The target was a DUF4304 domain-containing protein.

Target sequence: MIQNIFKRIVNEIYIEYFKPNGWKKQGLNYRLFDDSGLGRIINFQKSKWSDNTNIEFYINYGVYMEVGDCIANKSFKEYECQFRDRTKAYNGMYLVNENTNYEKLKNEVIRALKEANILFDKITNKQVFIKMILSGTLQKETEIPVMHYHTCKLLADMGYYKEIYEYVKTRDGQYFNLLTEEIEKII

Starting minibinder sequence: MDIYEILSELGINIDPSIKDDELIEILEKKLKKLEEEIDSASEKLKKVKEESIKEIKKEIKKLQ

Folding the sequences together gives this model.
Amino acid sequence: MIQNIFKRIVNEIYIEYFKPNGWKKQGLNYRLFDDSGLGRIINFQKSKWSDNTNIEFYINYGVYMEVGDCIANKSFKEYECQFRDRTKAYNGMYLVNENTNYEKLKNEVIRALKEANILFDKITNKQVFIKMILSGTLQKETEIPVMHYHTCKLLADMGYYKEIYEYVKTRDGQYFNLLTEEIEKII
Amino acid sequence: MDIYEILSELGINIDPSIKDDELIEILEKKLKKLEEEIDSASEKLKKVKEESIKEIKKEIKKLQ
């Protein structure tokens, strides 16, 4: 039963890793909150092409912040994070089928969690996160755009007008154009 | 503005492997947020948000 193998791996990882380390489970989402001002998330995403004989899944992770000092949205989704990435093993896609070596696959999932935690350990608090976003060093860690409109708007709302202005005014788009005008009224 | 421009600018990546019901959930969350923000938006921003709302609603309908 291929679905049972996937569920078993995810459940064992929850019991052995997420729960003892204080992560909160919601479906296939696992979130960690502390006094850093950041939310951290790990998400198991099953592909729509999965079936009873072949499960394809990804391990996504992200770092989330809000304007305030604390995270108000305790159910934030991975796609709402300012930083998002996918673990690298198997070119991002994990496979469960009749030929799966269970212990090998479980070990590769554990390796993916370690990969995500290396990144989480670099981003120790909200101020470090903002510095890494503004310097462009965070973008080097992922192919997913970090400074899209919502990130830029969030930084503007936190008072980082001068730091983002040159970047924002060079971006194409109606949202970016209006944000440029908003910043110009302040600076 | 077409749907792809809206999604790209707002940071909504289209993952081709995402299940349709999960994509609808994402789009509905973004739609709700746009609707909540529209009354406090400037007139120019309100028009951009209204256009985005229209296009997102069309996309949700296509997925259903």
């Amino acid at each position: 039963m291929i679905q049972n193998i996937f569920k078993r791996i995810v459940n064992e990882i929850y019991i052995e890793y997420f729960k003892p380390n204080g992560w909160k489970k919601q479906g296939l989402n696992y979130r960690l909150f502390d006094d850093s001002g950041l939310g951290r998330i790990i998400n198991f995403q099953k592909s729509k092409w999965s079936d009873n004989t072949n499960i394809e899944f990804y391990i996504n992770y992200g770092v989330y912040m809000e304007v305030g000092d604390c995270i108000a949205n305790k159910s934030f989704k991975e796609y709402e994070c300012q930083f998002r990435d996918r673990t690298k093993a198997y070119n991002g896609m994990y496979l469960v089928n009749e030929n799966t070596n269970y212990e090998k696959l479980k070990n590769e999932v554990i390796r993916a969690l370690k990969e995500a935690n290396i990144l989480f350990d670099k981003i120790t608090n909200k101020q470090v996160f903002i510095k890494m976003i503004l310097s462009g060093t965070l973008q080097k860690e992922t192919e997913i755009p970090v400074m899209h409109y919502h990130t830029c708007k969030l930084l503007a709302d936190m008072g980082y007008y001068k730091e983002i202005y040159e970047y924002v005014k060079t971006r194409d788009g109606q949202y970016f154009n209006l944000l440029t005008e908003e910043i110009e009224k302040i600076i | 503005m077409d749907i792809y421009e809206i999604l790209s600018e707002l940071g909504i990546n289209i993952d081709p492997s995402i299940k349709d019901d999960e994509l609808i959930e994402i789009l509905e969350k973004k739609l709700k947020k746009l609707e909540e923000e529209i009354d406090s938006a400037s007139e120019k921003l309100k028009k951009v948000k209204e256009e985005s709302i229209k296009e997102i609603k069309k996309e949700i309908k296509k997925l259903q």

All structures and outcomes described here are computed predictions, with no experimental test behind them.

## Trial 1: K49M

K49M, in the binder's third helix, was favored by the calculation, and the variant became the incumbent. The lysine had only grazed target Y175, whereas methionine lay against it. A flexible, nonpolar side chain suits an aromatic ring, which probably explains the gain. Elsewhere, binder K29 settled against target Y79 and E80.

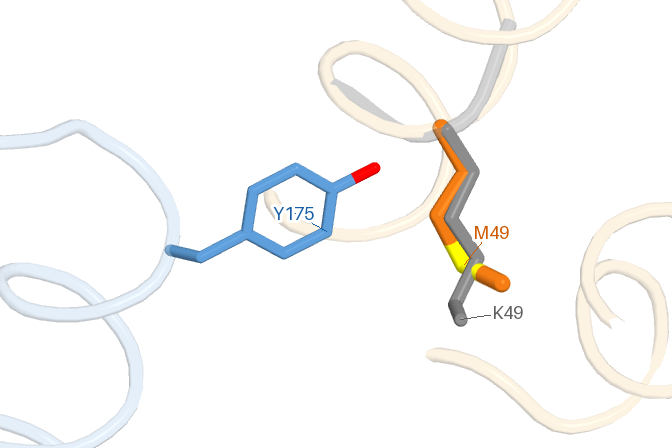
K49M beside target Y175, with the old side chain in gray, the new one in orange and the target in blue. Each close-up shows one of several predicted models, with close polar atoms joined by dashes; some don't hold up in repeat predictions, and the text doesn't count them.

## Trial 2: K44E

K44E, also in the third helix, was disfavored and set aside. Both side chains rested against target L178, but lysine had formed a salt bridge with target E181, while glutamate brought a negative charge close to that carboxylate. Exchanging attraction for repulsion was the likely cost. Binder K29 also lost contact with target Y79.

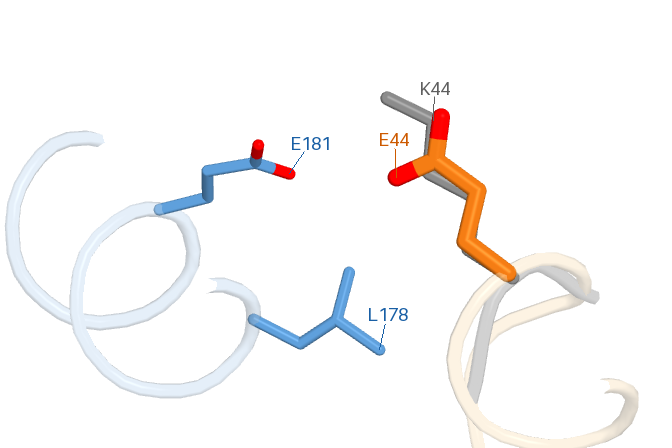
K44E with target L178 and E181.

## Trial 3: E9W

The calculation strongly disfavored E9W, in the first helix. Glutamate had nestled against target G173, Y175 and F176 and hydrogen-bonded to the backbone of Q174, Y175 and F176, while its own backbone bonded to that of target Y149. Tryptophan touched target G173, Q174 and Y175 but made none of these bonds, and binder M1 and L10 lost contacts too. Bulk apparently could not replace a carboxylate suited to the exposed amides at the start of a target helix.

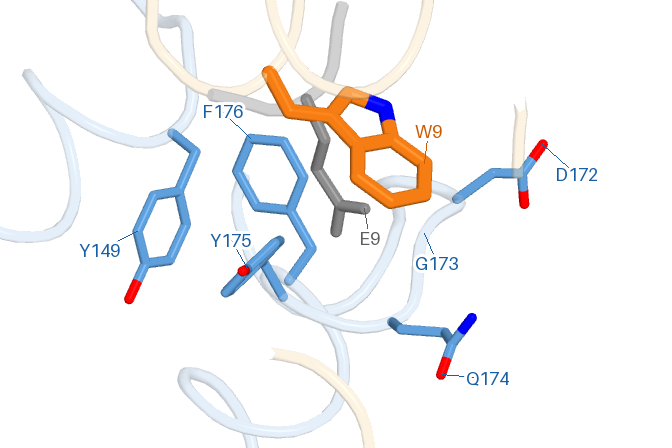
E9W with target Y149 and the stretch from D172 to F176.

## Trial 4: K30Q

K30Q, in the second helix, was favored and joined K49M in the incumbent. Lysine had made little contact with target H150, but glutamine hydrogen-bonded to it. An amide can donate or accept a hydrogen bond, which plausibly made it the better partner for histidine. The backbone of binder L10 also gained a bond to target H148, although binder K29 no longer packed against target E80.

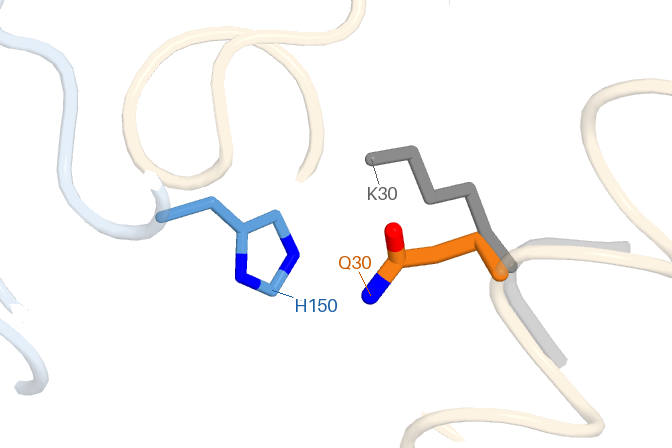
K30Q beside target H150.

## Trial 5: K33Y

K33Y, a turn farther along the second helix, was strongly disfavored. Lysine and tyrosine both leaned on target H150, so the local contacts explained little. However, binder E9 lost its bonds to the backbone of target Y149 and F176, and binder M1 left target Q174. The ring may have shifted the binder enough to unsettle E9, despite a new bond from the binder's L10 backbone to target H150.

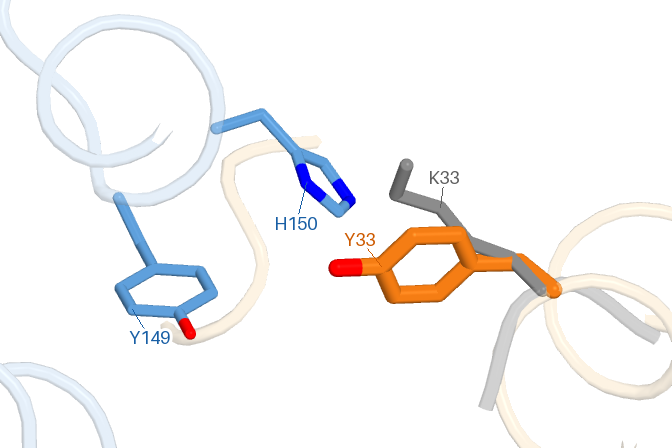
K33Y with target Y149 and H150.

## Trial 6: L10V

L10V, in the first helix, was heavily disfavored by the calculation. Leucine had fitted against target Y149, H150 and Y175. The shorter, beta-branched valine no longer reached Y149, and its backbone hydrogen bond moved from target H148 to H150. Binder E9 and M1 suffered the same losses as with K33Y, suggesting that leucine helped seat this whole end of the binder.

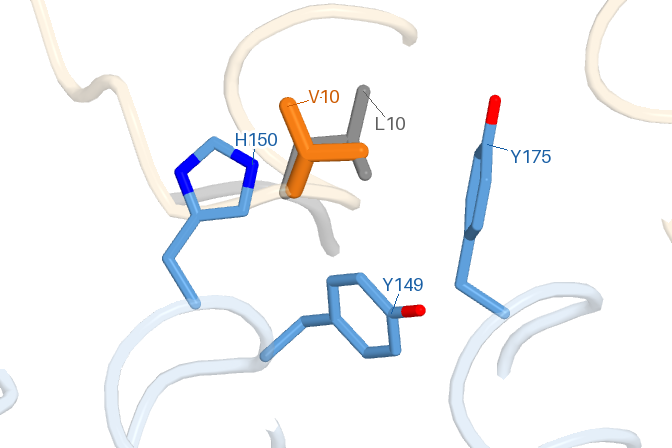
L10V with target Y149, H150 and Y175.

## Trial 7: E9Q

E9Q was strongly disfavored. Glutamine, close to glutamate in shape, preserved the packing and the backbone bond to target Y149. It also kept the bond to the backbone of target Y175, but lost those to Q174 and F176. A carboxylate accepts hydrogen bonds through both oxygens, so replacing one with a donor and removing the charge probably spoiled the match.

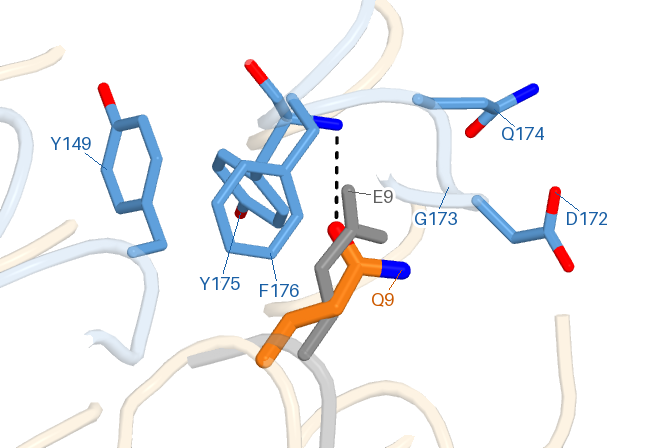
E9Q with target Y149 and residues D172 to F176.

## Trial 8: I18T and E22L

I18T, in the loop after the first helix, and E22L, in the second helix, were favored together and entered the incumbent. Binder position 18 only brushed target Q45 and K48 with either residue. Binder E22 had lacked a lasting partner, whereas leucine packed against target Q45.

Elsewhere, binder S17 gained a hydrogen bond to target Y58, binder E25 engaged target Y79, and binder K19 no longer sat near the like charge of target K46. These changes seemingly outweighed the loss of binder D15's hydrogen bond to target Q45 and binder K29's salt bridge to target E80. Neither substitution was tried alone, so the credit could not be divided.

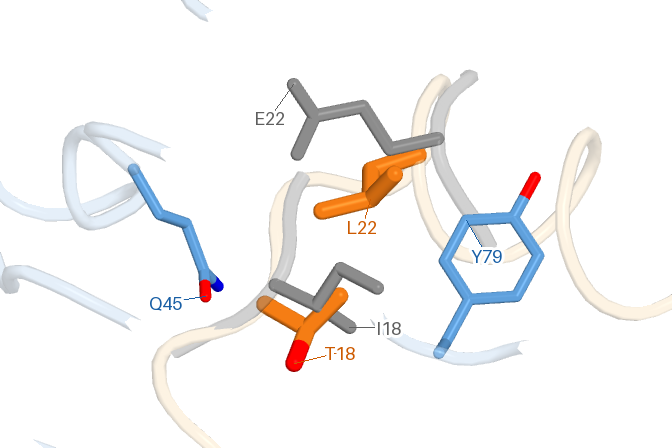
I18T and E22L with target Q45 and Y79.

## Trial 9: K29H and K33Q

The calculation was indifferent to the second-helix pair K29H and K33Q, and the incumbent stood. Binder K29 had lain against target K77 and Y79; histidine kept Y79 and both touched and hydrogen-bonded to target E80. Glutamine at 33 retained the contact with target H150, while binder L10 lost its backbone bond to target H148. Gains and losses may have cancelled.

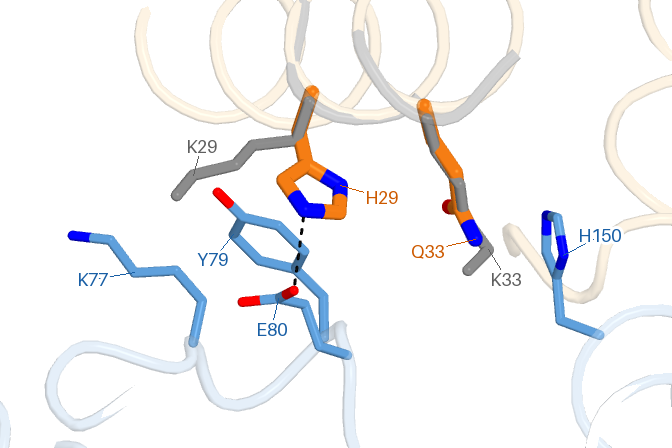
K29H and K33Q with target K77, Y79, E80 and H150.

## Trial 10: S17A

The loop substitution S17A made little difference and was not retained. Alanine gave up serine's hydrogen bond to target Y58 but stayed against that residue and added contacts with target S47 and W49. The backbone bond to target K48 survived, and the hydroxyl appeared dispensable.

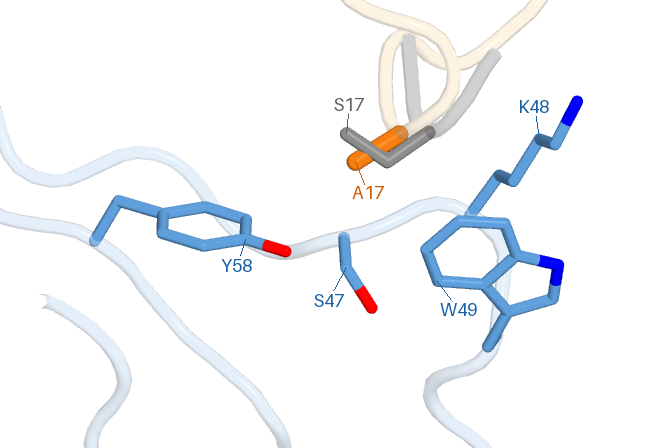
S17A with target S47, K48, W49 and Y58.

## Trial 11: G11Y

G11Y, just beyond the first helix, was disfavored. Glycine had scarcely reached target R84 and H148, while tyrosine rested on H148, so the contacts did not account for the result. One possibility is that the loop needed a backbone conformation more accessible to glycine.

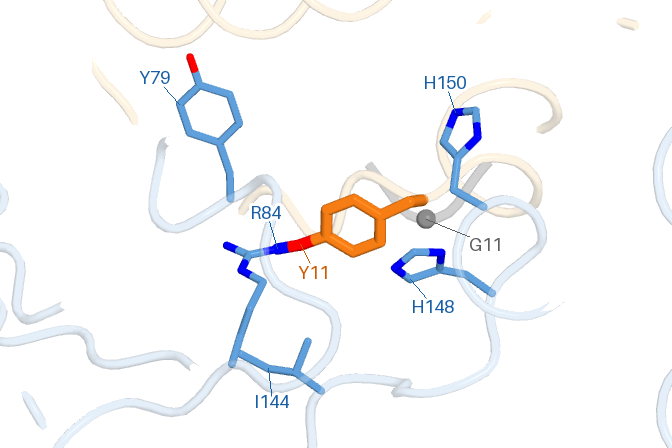
G11Y with target Y79, R84, I144, H148 and H150.

## Trial 12: K19S and Q30E

K19S in the loop and Q30E in the second helix were jointly neutral, leaving the incumbent in place. Serine kept lysine's contact with target K48 but not with S47, and binder S17 lost its bond to target Y58. Glutamate at 30 touched and hydrogen-bonded to target H150 as glutamine had, which may explain why the pair was tolerated.

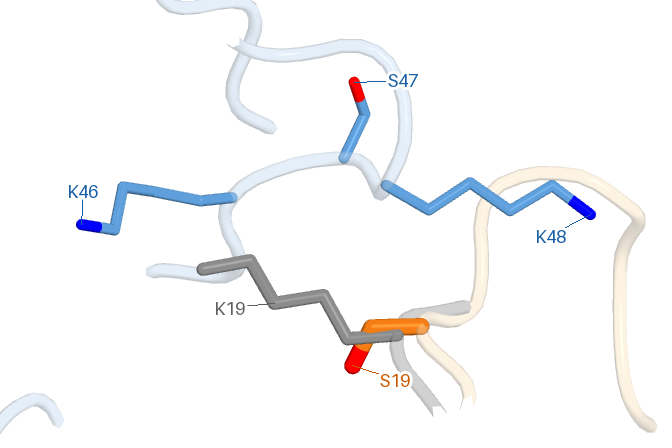
K19S with target K46, S47 and K48.

## Trial 13: E36K

E36K, in the second helix, was neither favored nor disfavored and was not carried forward. Neither side chain made sustained contact with the target, so the charge reversal was presumably too remote to matter.

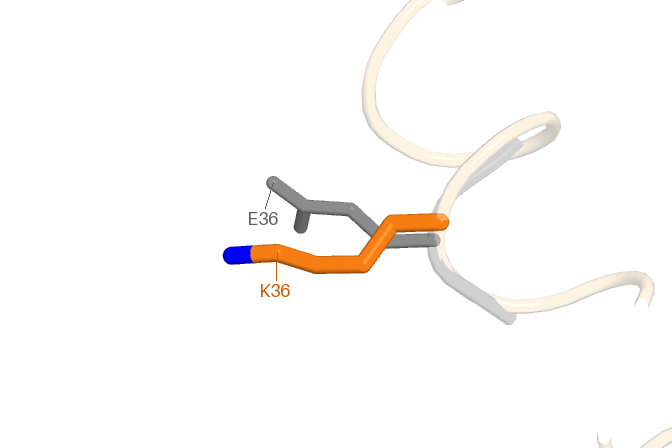
E36K, with no target residue near enough to be drawn.

## Trial 14: M49L and S52I

The third-helix pair M49L and S52I was strongly disfavored. Leucine lost methionine's contact with target Y175, and isoleucine replaced serine's hydrogen bond to that tyrosine with packing alone. Binder L45 also parted from target Y175, and binder M1 from target Q174. The branched side chains probably fitted poorly around the ring, though either substitution could have been chiefly responsible.

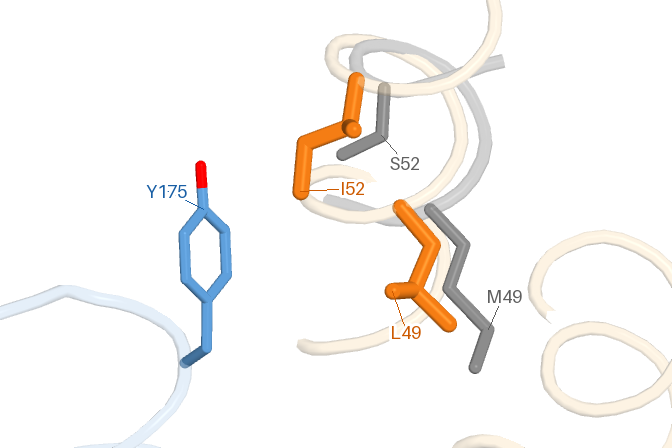
M49L and S52I beside target Y175.

## Trial 15: E9N

The calculation heavily disfavored E9N. Asparagine, shorter than glutamate and uncharged, lost the hydrogen bonds and packing along target G173 to F176 and merely skimmed Y149. Binder M1 left target Q174, and binder L10 lost its bond to target H148. Together with E9W and E9Q, this suggested that the site depended on both the reach and the carboxylate of glutamate.

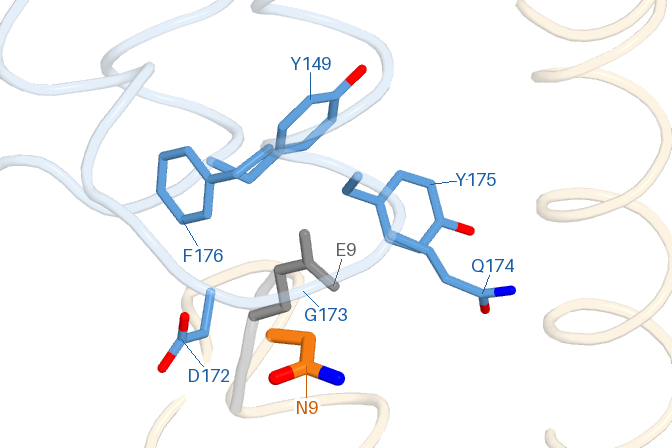
E9N with target Y149 and the segment from D172 to F176.

## The resulting design

The best design carried I18T, E22L, K30Q and K49M. The calculation favored it strongly over the starting design and predicted its interface with confidence.

Final sequence: MDIYEILSELGINIDPSTKDDLLIEILEKQLKKLEEEIDSASEKLKKVMEESIKEIKKEIKKLQ

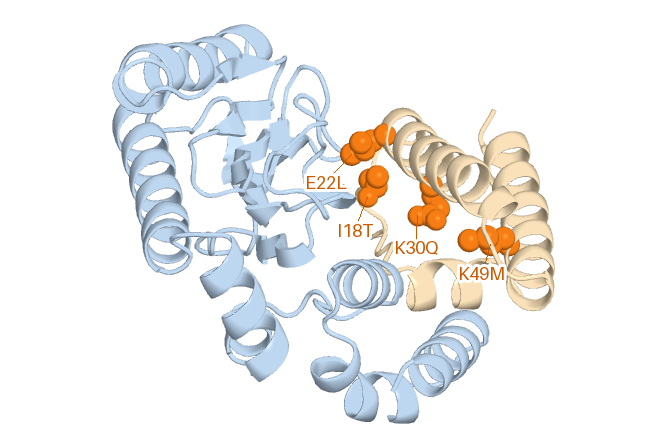
The final complex, with the target in pale blue, the binder in pale orange and the side chains that differ from the start as orange spheres.

The predictions favored a binder built around target Y175 and the neighboring backbone. Glutamate at binder position 9 bonded to that backbone, and leucine at 10 spanned target Y149, H150 and Y175. The third helix supplied nonpolar L45, V48 and M49 around target Y175, a small hydrogen-bonding serine at 52, and a positive charge at 44 facing target E181. A hydrogen-bonding partner for target H150 was preferred at binder position 30, as was the combination of threonine at 18 and leucine at 22.

Binder positions 17 and 36 tolerated the single substitutions tried, and 19, 29, 30 and 33 tolerated paired polar ones. The predictions argued against replacing binder E9, shortening L10, placing tyrosine at 11 or 33, making position 44 acidic, or introducing branched side chains at 49 and 52 together.